# Reshaping a Nanobody Surface Against Terpredoxin

The target is terpredoxin from Pseudomonas, a small iron-sulfur protein that carries electrons. The sequence used here may be one domain of it.

Target sequence: MPRVVFIDEQSGEYAVDAQDGQSLMEVATQNGVPGIVAECGGSCVCATCRIEIEDAWVEIVGEANPDENDLLQSTGEPMTAGTRLSCQVFIDPSMDGLIVRVPLPA

The binder is a nanobody, a single antibody domain that grips mainly through three loops, CDR1, CDR2 and CDR3. Its residues are numbered straight along the chain, not by an antibody scheme.

Starting nanobody: EVQLVESGGGLVQAGGSLRLSCVASGIINDSIKMAWYRQPPGNERDWVATIASRFLFYADSVKGRFTVSRDNAKNTLYLQMNSLEPEDTATYYCWDQYYPIWGQGTLVTVSS

In silico complex, binder last:
Amino acid sequence: MPRVVFIDEQSGEYAVDAQDGQSLMEVATQNGVPGIVAECGGSCVCATCRIEIEDAWVEIVGEANPDENDLLQSTGEPMTAGTRLSCQVFIDPSMDGLIVRVPLPA
Amino acid sequence: EVQLVESGGGLVQAGGSLRLSCVASGIINDSIKMAWYRQPPGNERDWVATIASRFLFYADSVKGRFTVSRDNAKNTLYLQMNSLEPEDTATYYCWDQYYPIWGQGTLVTVSS
């Protein structure tokens, strides 16, 4: 089982076990990680779904597809190479040890 | 529409080798994560190998025997399978994270 570390700037680190095929949103909500709230039901148009993949993991996670990038850009907020929607990042065995930052609310 | 087409499957004796190919109709490059999965008859789909940028990952059961690689100029992902065992019998699927999309699969049968 891949282990994921969520770093919430307000409440600290959450190291949790994930199952292959789960989205980061599902992993976070099922384990009580604050700051990732599925208010939009996975539609990914709210700030509570947005995460930052740590630089060392960006290449292993892979790029957001064009639809996800369009949604991220539509908010007008600054993006980095690690900016993703948590509902669109799916866990697989290559991600064991993945570090994800939960950004402060805009 | 982007498609992935696997080829190279077939019947091979234990100890033999095969090379699978997966041709993408869209552009692939180093920033796109791709993987091989396999589904043994009557079982769930299992992860085999992943290529993500410069990183290669393998399931323990295939480590040292299988090699994943890709040729971005040909939009092709490869799986070199050596020292094949009957337990490697499965339909092998190519997966592309970016779109995302699965291929249709190519059957590999390893006889004892």
């Amino acid at each position: 089982m891949p282990r994921v570390v969520f770093i919430d700037e307000q409440s600290g680190e959450y190291a949790v076990d994930a199952q292959d095929g789960q989205s980061l949103m599902e992993v976070a909500t099922q384990n009580g990680v604050p700051g990732i709230v599925a208010e939009c039901g996975g539609s990914c148009v709210c700030a509570t779904c947005r995460i930052e993949i740590e630089d060392a993991w960006v290449e292993i996670v892979g790029e957001a597809n064009p639809d996800e990038n369009d949604l991220l850009q539509s908010t007008g907020e600054p993006m980095t190479a690690g900016t993703r929607l948590s509902c669109q990042v799916f866990i697989d065995p290559s991600m064991d040890g993945l570090i994800v930052r939960v950004p402060l609310p805009a | 529409e982007v498609q992935l087409v696997e080829s190279g499957g077939g019947l091979v004796q234990a100890g033999g080798s095969l090379r699978l190919s997966c041709v993408a109709s869209g552009i692939i490059n180093d920033s796109i994560k791709m993987a091989w999965y396999r589904q043994p008859p009557g079982n769930e789909r299992d992860w085999v190998a992943t290529i993500a940028s410069r990183f290669l990952f393998y399931a323990d059961s295939v480590k040292g025997r299988f090699t994943v690689s890709r040729d971005n100029a040909k939009n092709t992902l490869y799986l070199q399978m050596n020292s094949l065992e009957p337990e490697d019998t499965a339909t092998y699927y190519c997966w592309d994270q970016y779109y995302p999309i699965w291929g249709q699969g190519t059957l590999v049968t390893v006889s004892s």

The site combines a helical stretch of the target, E59 to V61, with the loop that follows it, G62 to N65, then P66, and a second loop running from F90 to M95. It offers greasy patches at I60, P66 and F90, and negative charge at E59, E63 and D92. In the starting model, CDR1 and CDR2 cover E59, I60, D92 and S94, while CDR3 lies along G62 to P66.

Every structure and every shift in binding described here is computed; none has been measured. Each round tests one or more mutations on the baseline, the best design so far, and only a predicted improvement replaces it.

Round 1. The mutation is K33W, in CDR1. The binder's K33 forms a salt bridge with the target's D92 and hydrogen bonds to S94 and the backbone of I60. In silico, the K33W variant's affinity declines sharply relative to the baseline, which stays unchanged. The model finds no placement it trusts, so W33 has no contacts to read. A likely reason is that tryptophan, though large, has no positive charge to offer D92.

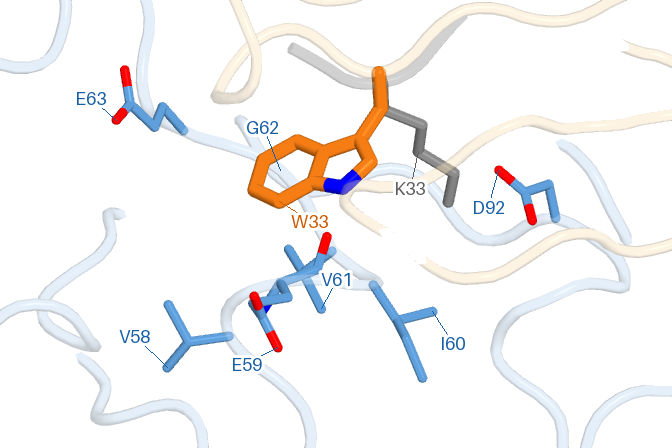
K33W in close-up, old side chain gray and new one orange, with target residues including I60, E63 and D92 in blue. Each close-up shows one of several predicted models, with close polar atoms joined by dashes; only those that persist from model to model count as bonds in the text.

Round 2. S31I and K33V arrive together in CDR1. S31 packs against the target's E63 and hydrogen bonds to it; K33 holds D92, S94 and I60 as before. S31I + K33V, when placed in the baseline, is predicted to shift binding strongly and unfavorably, and neither is kept. Again no reliable pose emerges. Both new side chains are purely greasy, which probably suits neither E63 nor D92, though the pair cannot be separated.

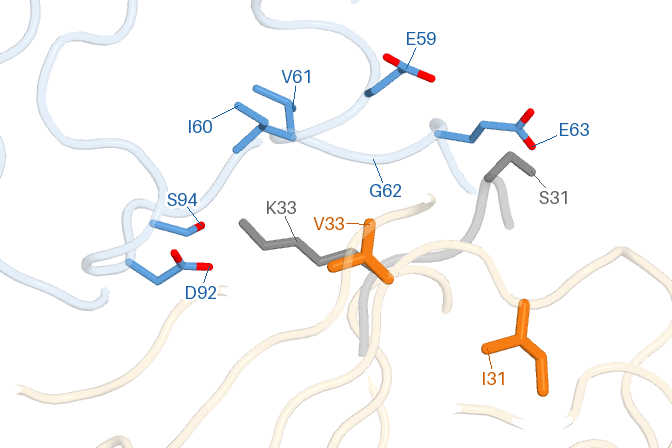
S31I and K33V in close-up, with target residues including E63, D92 and S94.

Round 3. F57N changes CDR2, where the binder's F57 packs on the target's I60 and S94. Put simply, F57N is predicted to make this binder stick to the target far less tightly, so F57 remains. The interface cannot be modelled with confidence. Asparagine is smaller and polar, probably a poor partner for greasy I60.

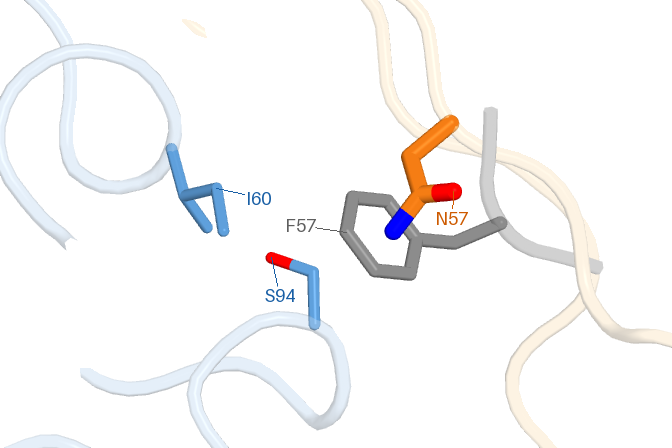
F57N in close-up, with target residues I60 and S94.

Round 4. F55R + Y98D touches two loops. In CDR2, F55 packs on the target's E59 and I60. In CDR3, Y98 packs on E63, A64, N65 and P66, and its backbone hydrogen bonds to N65. F55R + Y98D predicted binding outlook: strongly negative. Both mutations are dropped, and the model offers no dependable contacts for either. One plausible problem is D98, which brings negative charge close to the target's E63; the share owed to F55R is unknown.

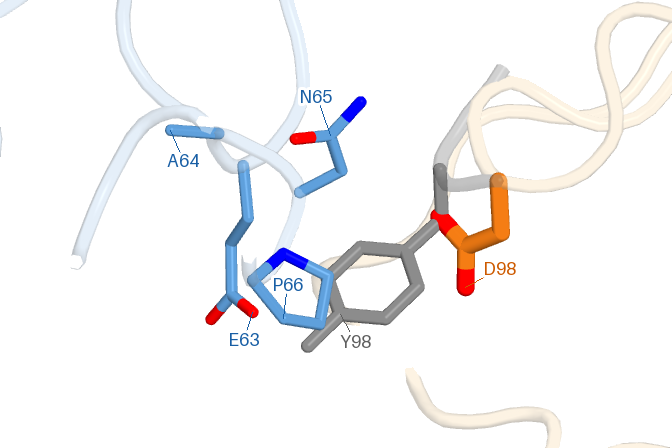
Y98D in close-up, with target residues E63, A64, N65 and P66.

Round 5. S53N + F57I falls within CDR2. S53 packs on and hydrogen bonds to the target's E59, and F57 covers I60 and S94. The predicted outcome of S53N + F57I is a large loss of binding to the target, and the baseline stands. No credible pose is found. Isoleucine keeps the greasy character of F57 but not its aromatic ring, which may matter here; S53N could also contribute.

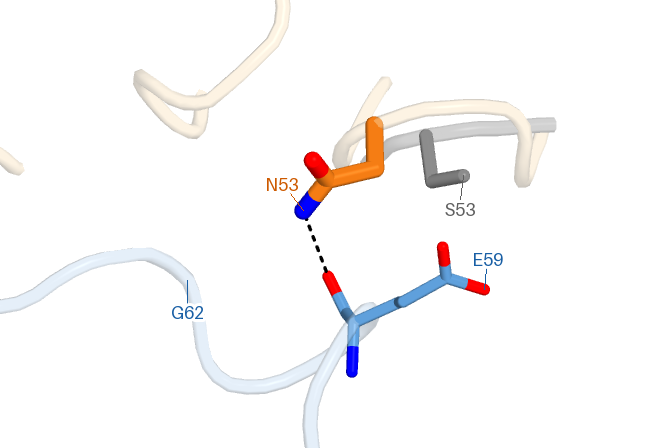
S53N in close-up, with target residues E59 and G62.

Round 6. S31N is tried alone. S31 sits in CDR1, where it packs on the target's E63 and hydrogen bonds to it. Against the baseline, the S31N variant is predicted to tie on affinity, so S31 is retained. N31 still packs on E63, now with a hydrogen bond between the two backbones. Asparagine is also small and polar, which probably explains why little changes.

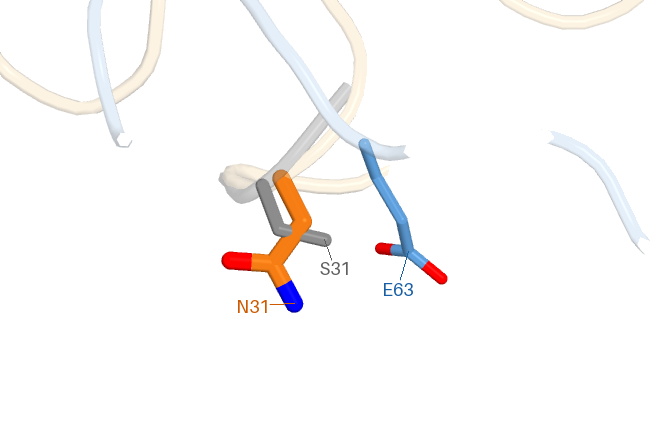
S31N in close-up, with target residue E63.

Round 7. F57K returns to CDR2 and the aromatic residue packed on the target's I60 and S94. In silico, the F57K variant's affinity falls far below the baseline's, and the mutation is discarded. Its binding pose cannot be trusted. Lysine is long enough to reach across the surface, but its charge is probably unwelcome beside I60.

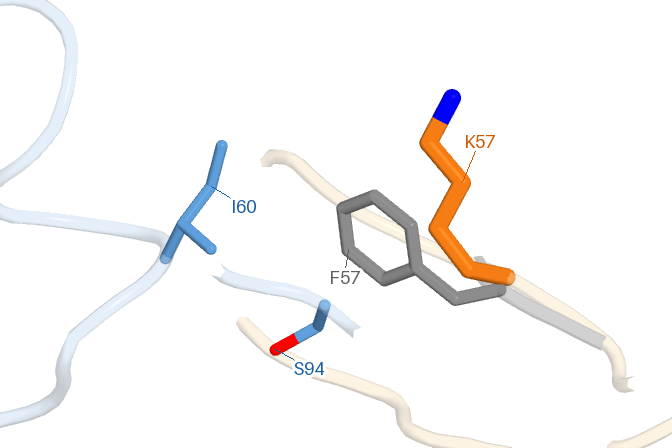
F57K in close-up, with target residues I60 and S94.

Round 8. Y98G strips a CDR3 side chain down to hydrogen. Y98 packs along the target's E63, A64, N65 and P66, with a backbone hydrogen bond to N65. Y98G, when placed in the baseline, is predicted to shift binding unfavorably, and Y98 stays. G98 makes only faint contact with N65, Q88 and F90. Elsewhere, S31 gains a backbone hydrogen bond with E63 and T50 gains one to D92. These apparently do not repay the lost tyrosine surface.

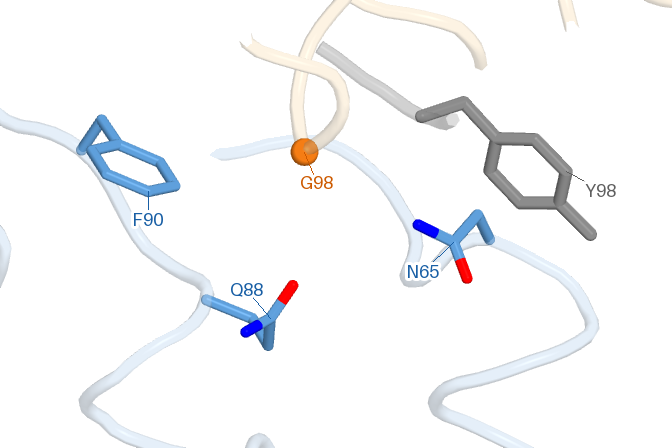
Y98G in close-up, with target residues N65, Q88 and F90.

Round 9. Y98N puts a smaller, polar side chain at the same CDR3 position, in place of the tyrosine that spans E63 to P66. Put simply, Y98N is predicted to make this binder stick to the target less tightly, and it is not carried forward. N98 packs on N65 alone, while S31 gains a backbone hydrogen bond with E63. The likely cost is the broad contact that tyrosine's larger ring provides.

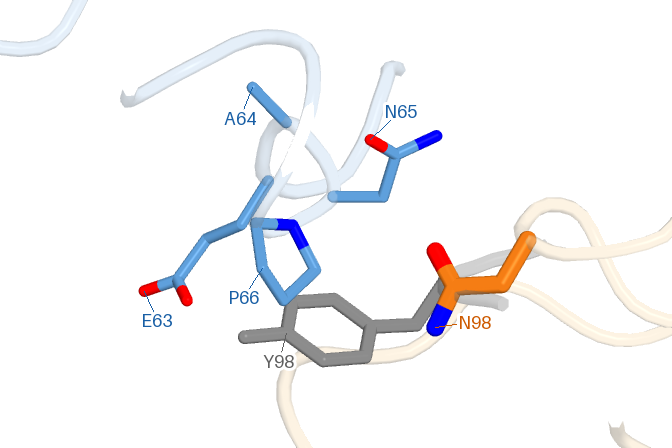
Y98N in close-up, with target residues E63, A64, N65 and P66.

Round 10. P100L lies near the end of CDR3, where P100 only grazes the target's N65. P100L predicted binding outlook: positive. L100 joins the baseline. It too only grazes N65; S31 gains a backbone hydrogen bond with E63, and Q97 no longer packs on G62. These small changes do not clearly explain the gain.

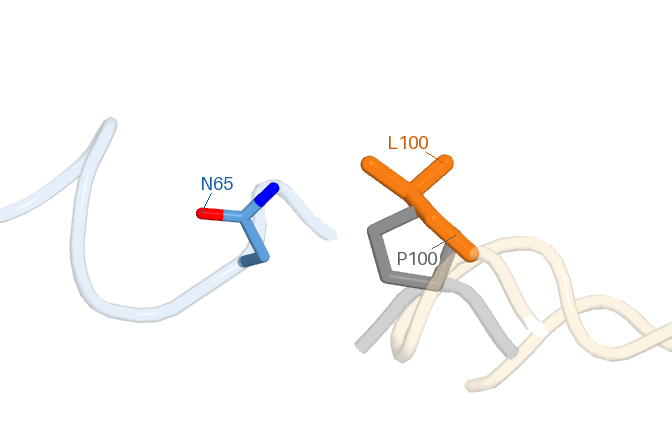
P100L in close-up, with target residue N65.

Round 11. S31G + A52E alters CDR1 and CDR2. S31 now meets the target's E63 through both backbone and side-chain hydrogen bonds as well as packing, and A52 packs on I60. The predicted outcome of S31G + A52E is a large loss of binding to the target; the baseline, with L100, is unchanged. No firm pose results. E52 may bring unwelcome negative charge near the target's E59, while G31 gives up a side chain, and the two effects cannot be told apart.

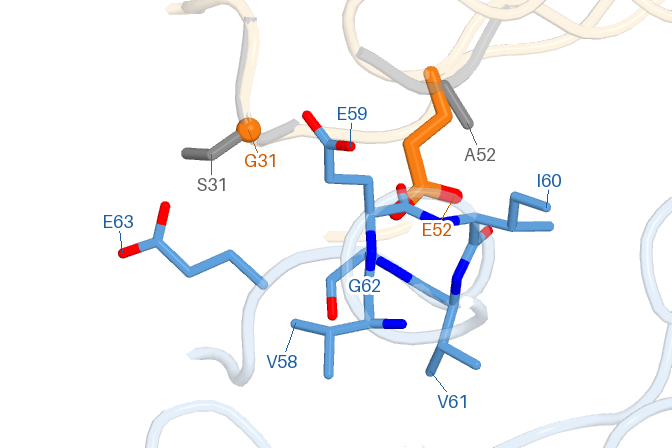
S31G and A52E in close-up, with target residues including E59, I60 and E63.

Round 12. R54D + F57Y + Y98F combines three mutations. In CDR2, R54 forms a salt bridge with the target's E59 and F57 packs on I60 and S94; in CDR3, Y98 packs on E63 through P66. Against the baseline, the triple variant is predicted to lose heavily on affinity, and none of the three is adopted. Its contacts cannot be read reliably. R54D sets negative charge against negative charge at E59, a probable contributor, but the trio leaves the blame shared.

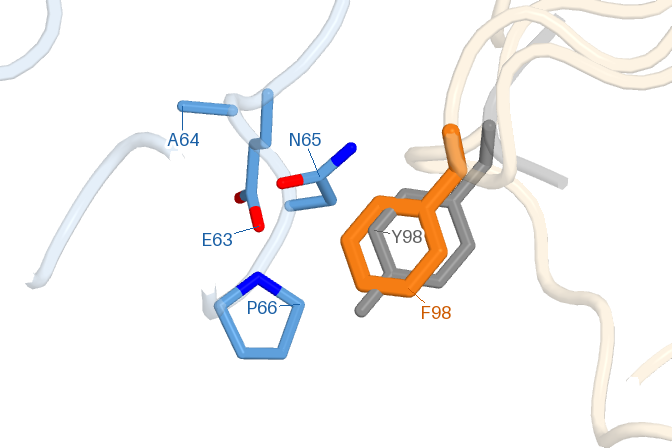
Y98F in close-up, with target residues E63, A64, N65 and P66.

Round 13. F57Y is now tested by itself, adding one hydroxyl to the CDR2 ring that packs on the target's I60 and S94. In silico, the F57Y variant's affinity drops far below the baseline's, so F57 is kept. The model reaches no trustworthy pose. The added polar group may sit poorly near I60, but so large a loss from so small a change is not explained by the contacts.

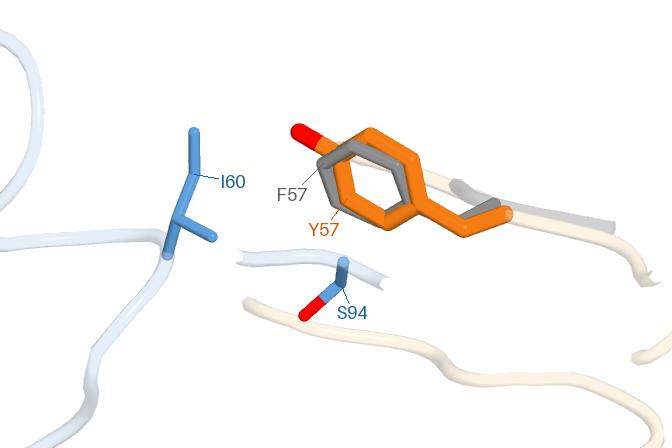
F57Y in close-up, with target residues I60 and S94.

Round 14. S31R + K33G + Y98F spans CDR1 and CDR3. S31 bonds to and packs on the target's E63, K33 holds D92, S94 and I60, and Y98 covers E63 through P66. S31R + K33G + Y98F, when placed in the baseline, is predicted to shift binding strongly and unfavorably. All three are rejected, with no dependable pose. K33G removes the charge that pairs with D92, a likely part of the damage, though nothing here isolates it.

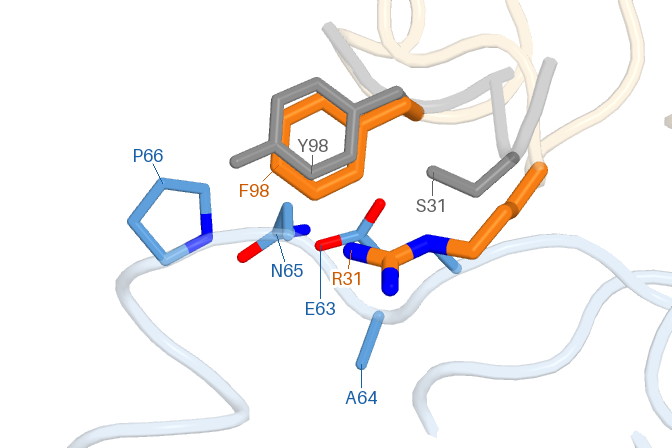
S31R and Y98F in close-up, with target residues E63, A64, N65 and P66.

Round 15. R54N + F55D + F57N rewrites much of CDR2. R54 pairs with the target's E59, F55 packs on E59 and I60, and F57 on I60 and S94. Put simply, this trio is predicted to make the binder stick to the target much less tightly, and the baseline holds. No pose can be relied on. The set trades a positive charge and two aromatic rings for polar or negative groups, probably a poor match for E59 and I60.

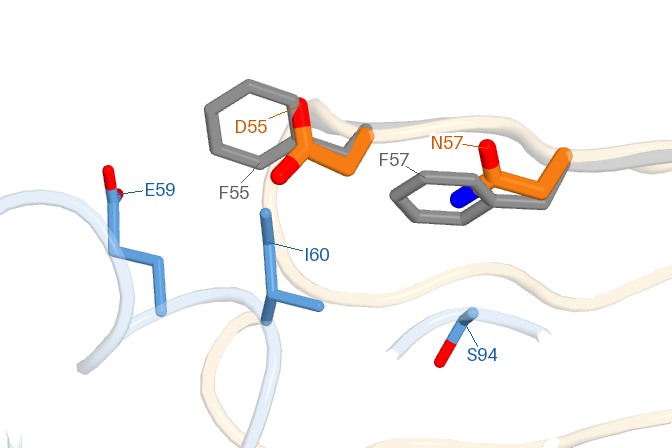
F55D and F57N in close-up, with target residues E59, I60 and S94.

Round 16. F57Y + Q97H + Y98F joins CDR2 and CDR3 changes. F57 packs on the target's I60 and S94, Q97 has only slight contact with V61, G62, E63 and R84, and Y98 packs on E63 through P66. F57Y + Q97H + Y98F predicted binding outlook: positive. All three enter the baseline. Y57 packs on S94 only, F98 keeps its predecessor's packing and has a backbone hydrogen bond to N65, and H97 and W95 now pack on F90. T50 also hydrogen bonds to D92. The new aromatic contact with F90 may drive the gain, but the three are not separated.

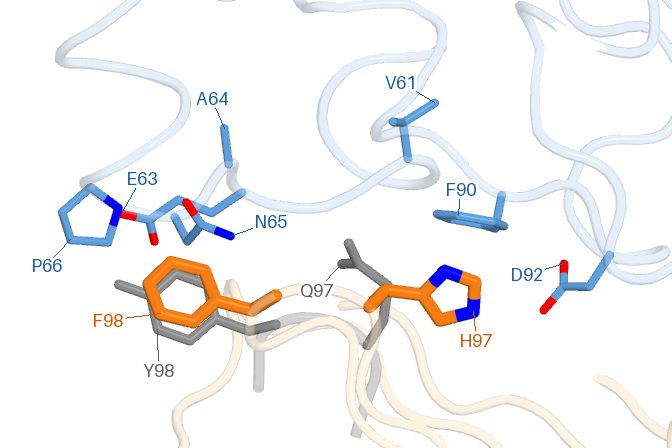
Q97H and Y98F in close-up, with target residues including E63, N65, P66 and F90.

Round 17. F98Y + L100I stays in CDR3. F98 packs on the target's E63, A64, N65 and P66, with a backbone hydrogen bond to N65; L100 packs on F90. The predicted outcome of F98Y + L100I is a gain in binding to the target, and both are carried forward. Y98 keeps every contact F98 had. I100 packs on Q88 as well as F90, and H97's side chain hydrogen bonds to the backbone of F90. Fuller contact around F90 is a plausible reason, with credit shared between the mutations.

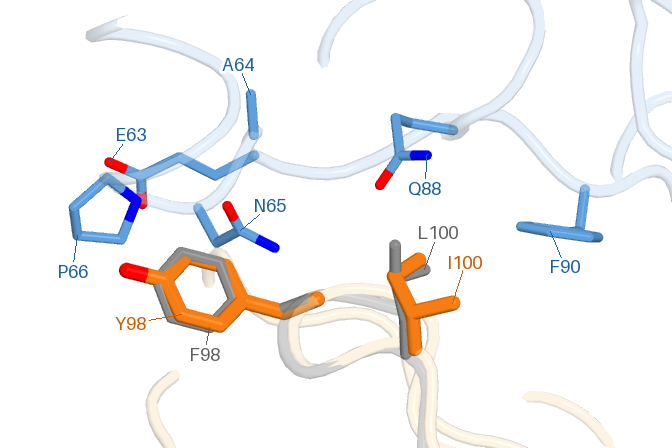
F98Y and L100I in close-up, with target residues including N65, P66, Q88 and F90.

Round 18. Y98I replaces the restored CDR3 tyrosine, which packs on the target's E63, A64, N65 and P66 and has a backbone hydrogen bond to N65. Against the baseline, the Y98I variant is predicted to lose heavily on affinity, so Y98 stays. No reliable pose is available. Isoleucine is greasy but lacks an aromatic ring, which is probably part of the problem.

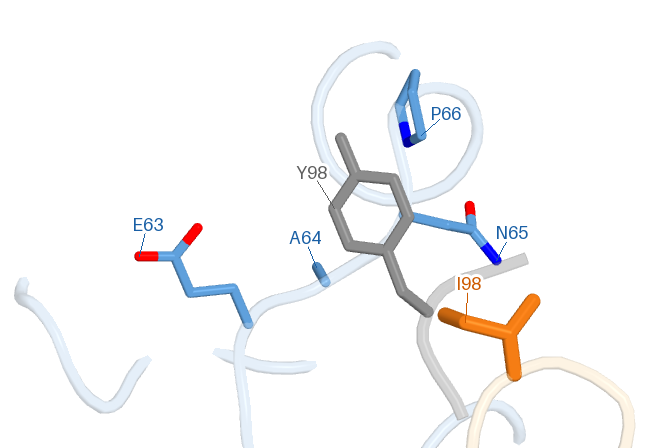
Y98I in close-up, with target residues E63, A64, N65 and P66.

The best design overall is the one from round 17. It differs from the start by F57Y, Q97H and P100I, and its predicted gain over the start is large.

Final nanobody: EVQLVESGGGLVQAGGSLRLSCVASGIINDSIKMAWYRQPPGNERDWVATIASRFLYYADSVKGRFTVSRDNAKNTLYLQMNSLEPEDTATYYCWDHYYIIWGQGTLVTVSS

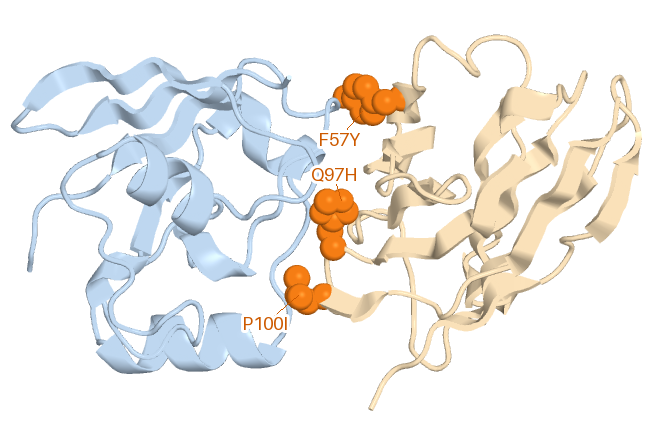
The whole final complex, target pale blue and binder pale orange, with the side chains that differ from the start as orange spheres.

What does this target want from a binder? The predictions favor a positive charge facing D92: K33 supplies it, and every variant without it falls far behind, once alone and twice in company. R54 seems to play a similar role opposite E59, though it was replaced only alongside other mutations. Near E63, position 31 favors something small and polar; serine and asparagine come out level, while isoleucine, glycine and arginine appear only in losing combinations.

Position 98 favors a broad aromatic side chain along E63 to P66. Glycine, asparagine and isoleucine each lose on their own. Phenylalanine appears in both winning and losing sets, so the value of tyrosine's hydroxyl remains open. Position 57 is aromatic in every successful design, but it depends on context: tyrosine loses badly alone, yet belongs to a winning trio. F55 also seems worth keeping aromatic, on evidence from combinations only.

Around F90, the predictions favor histidine at 97 and a greasy residue at 100. Leucine at 100 helps on its own; histidine and isoleucine are supported only as parts of winning sets. What to avoid is added negative charge near E59 and E63, loss of the lysine facing D92, and small or non-aromatic replacements at 57 and 98.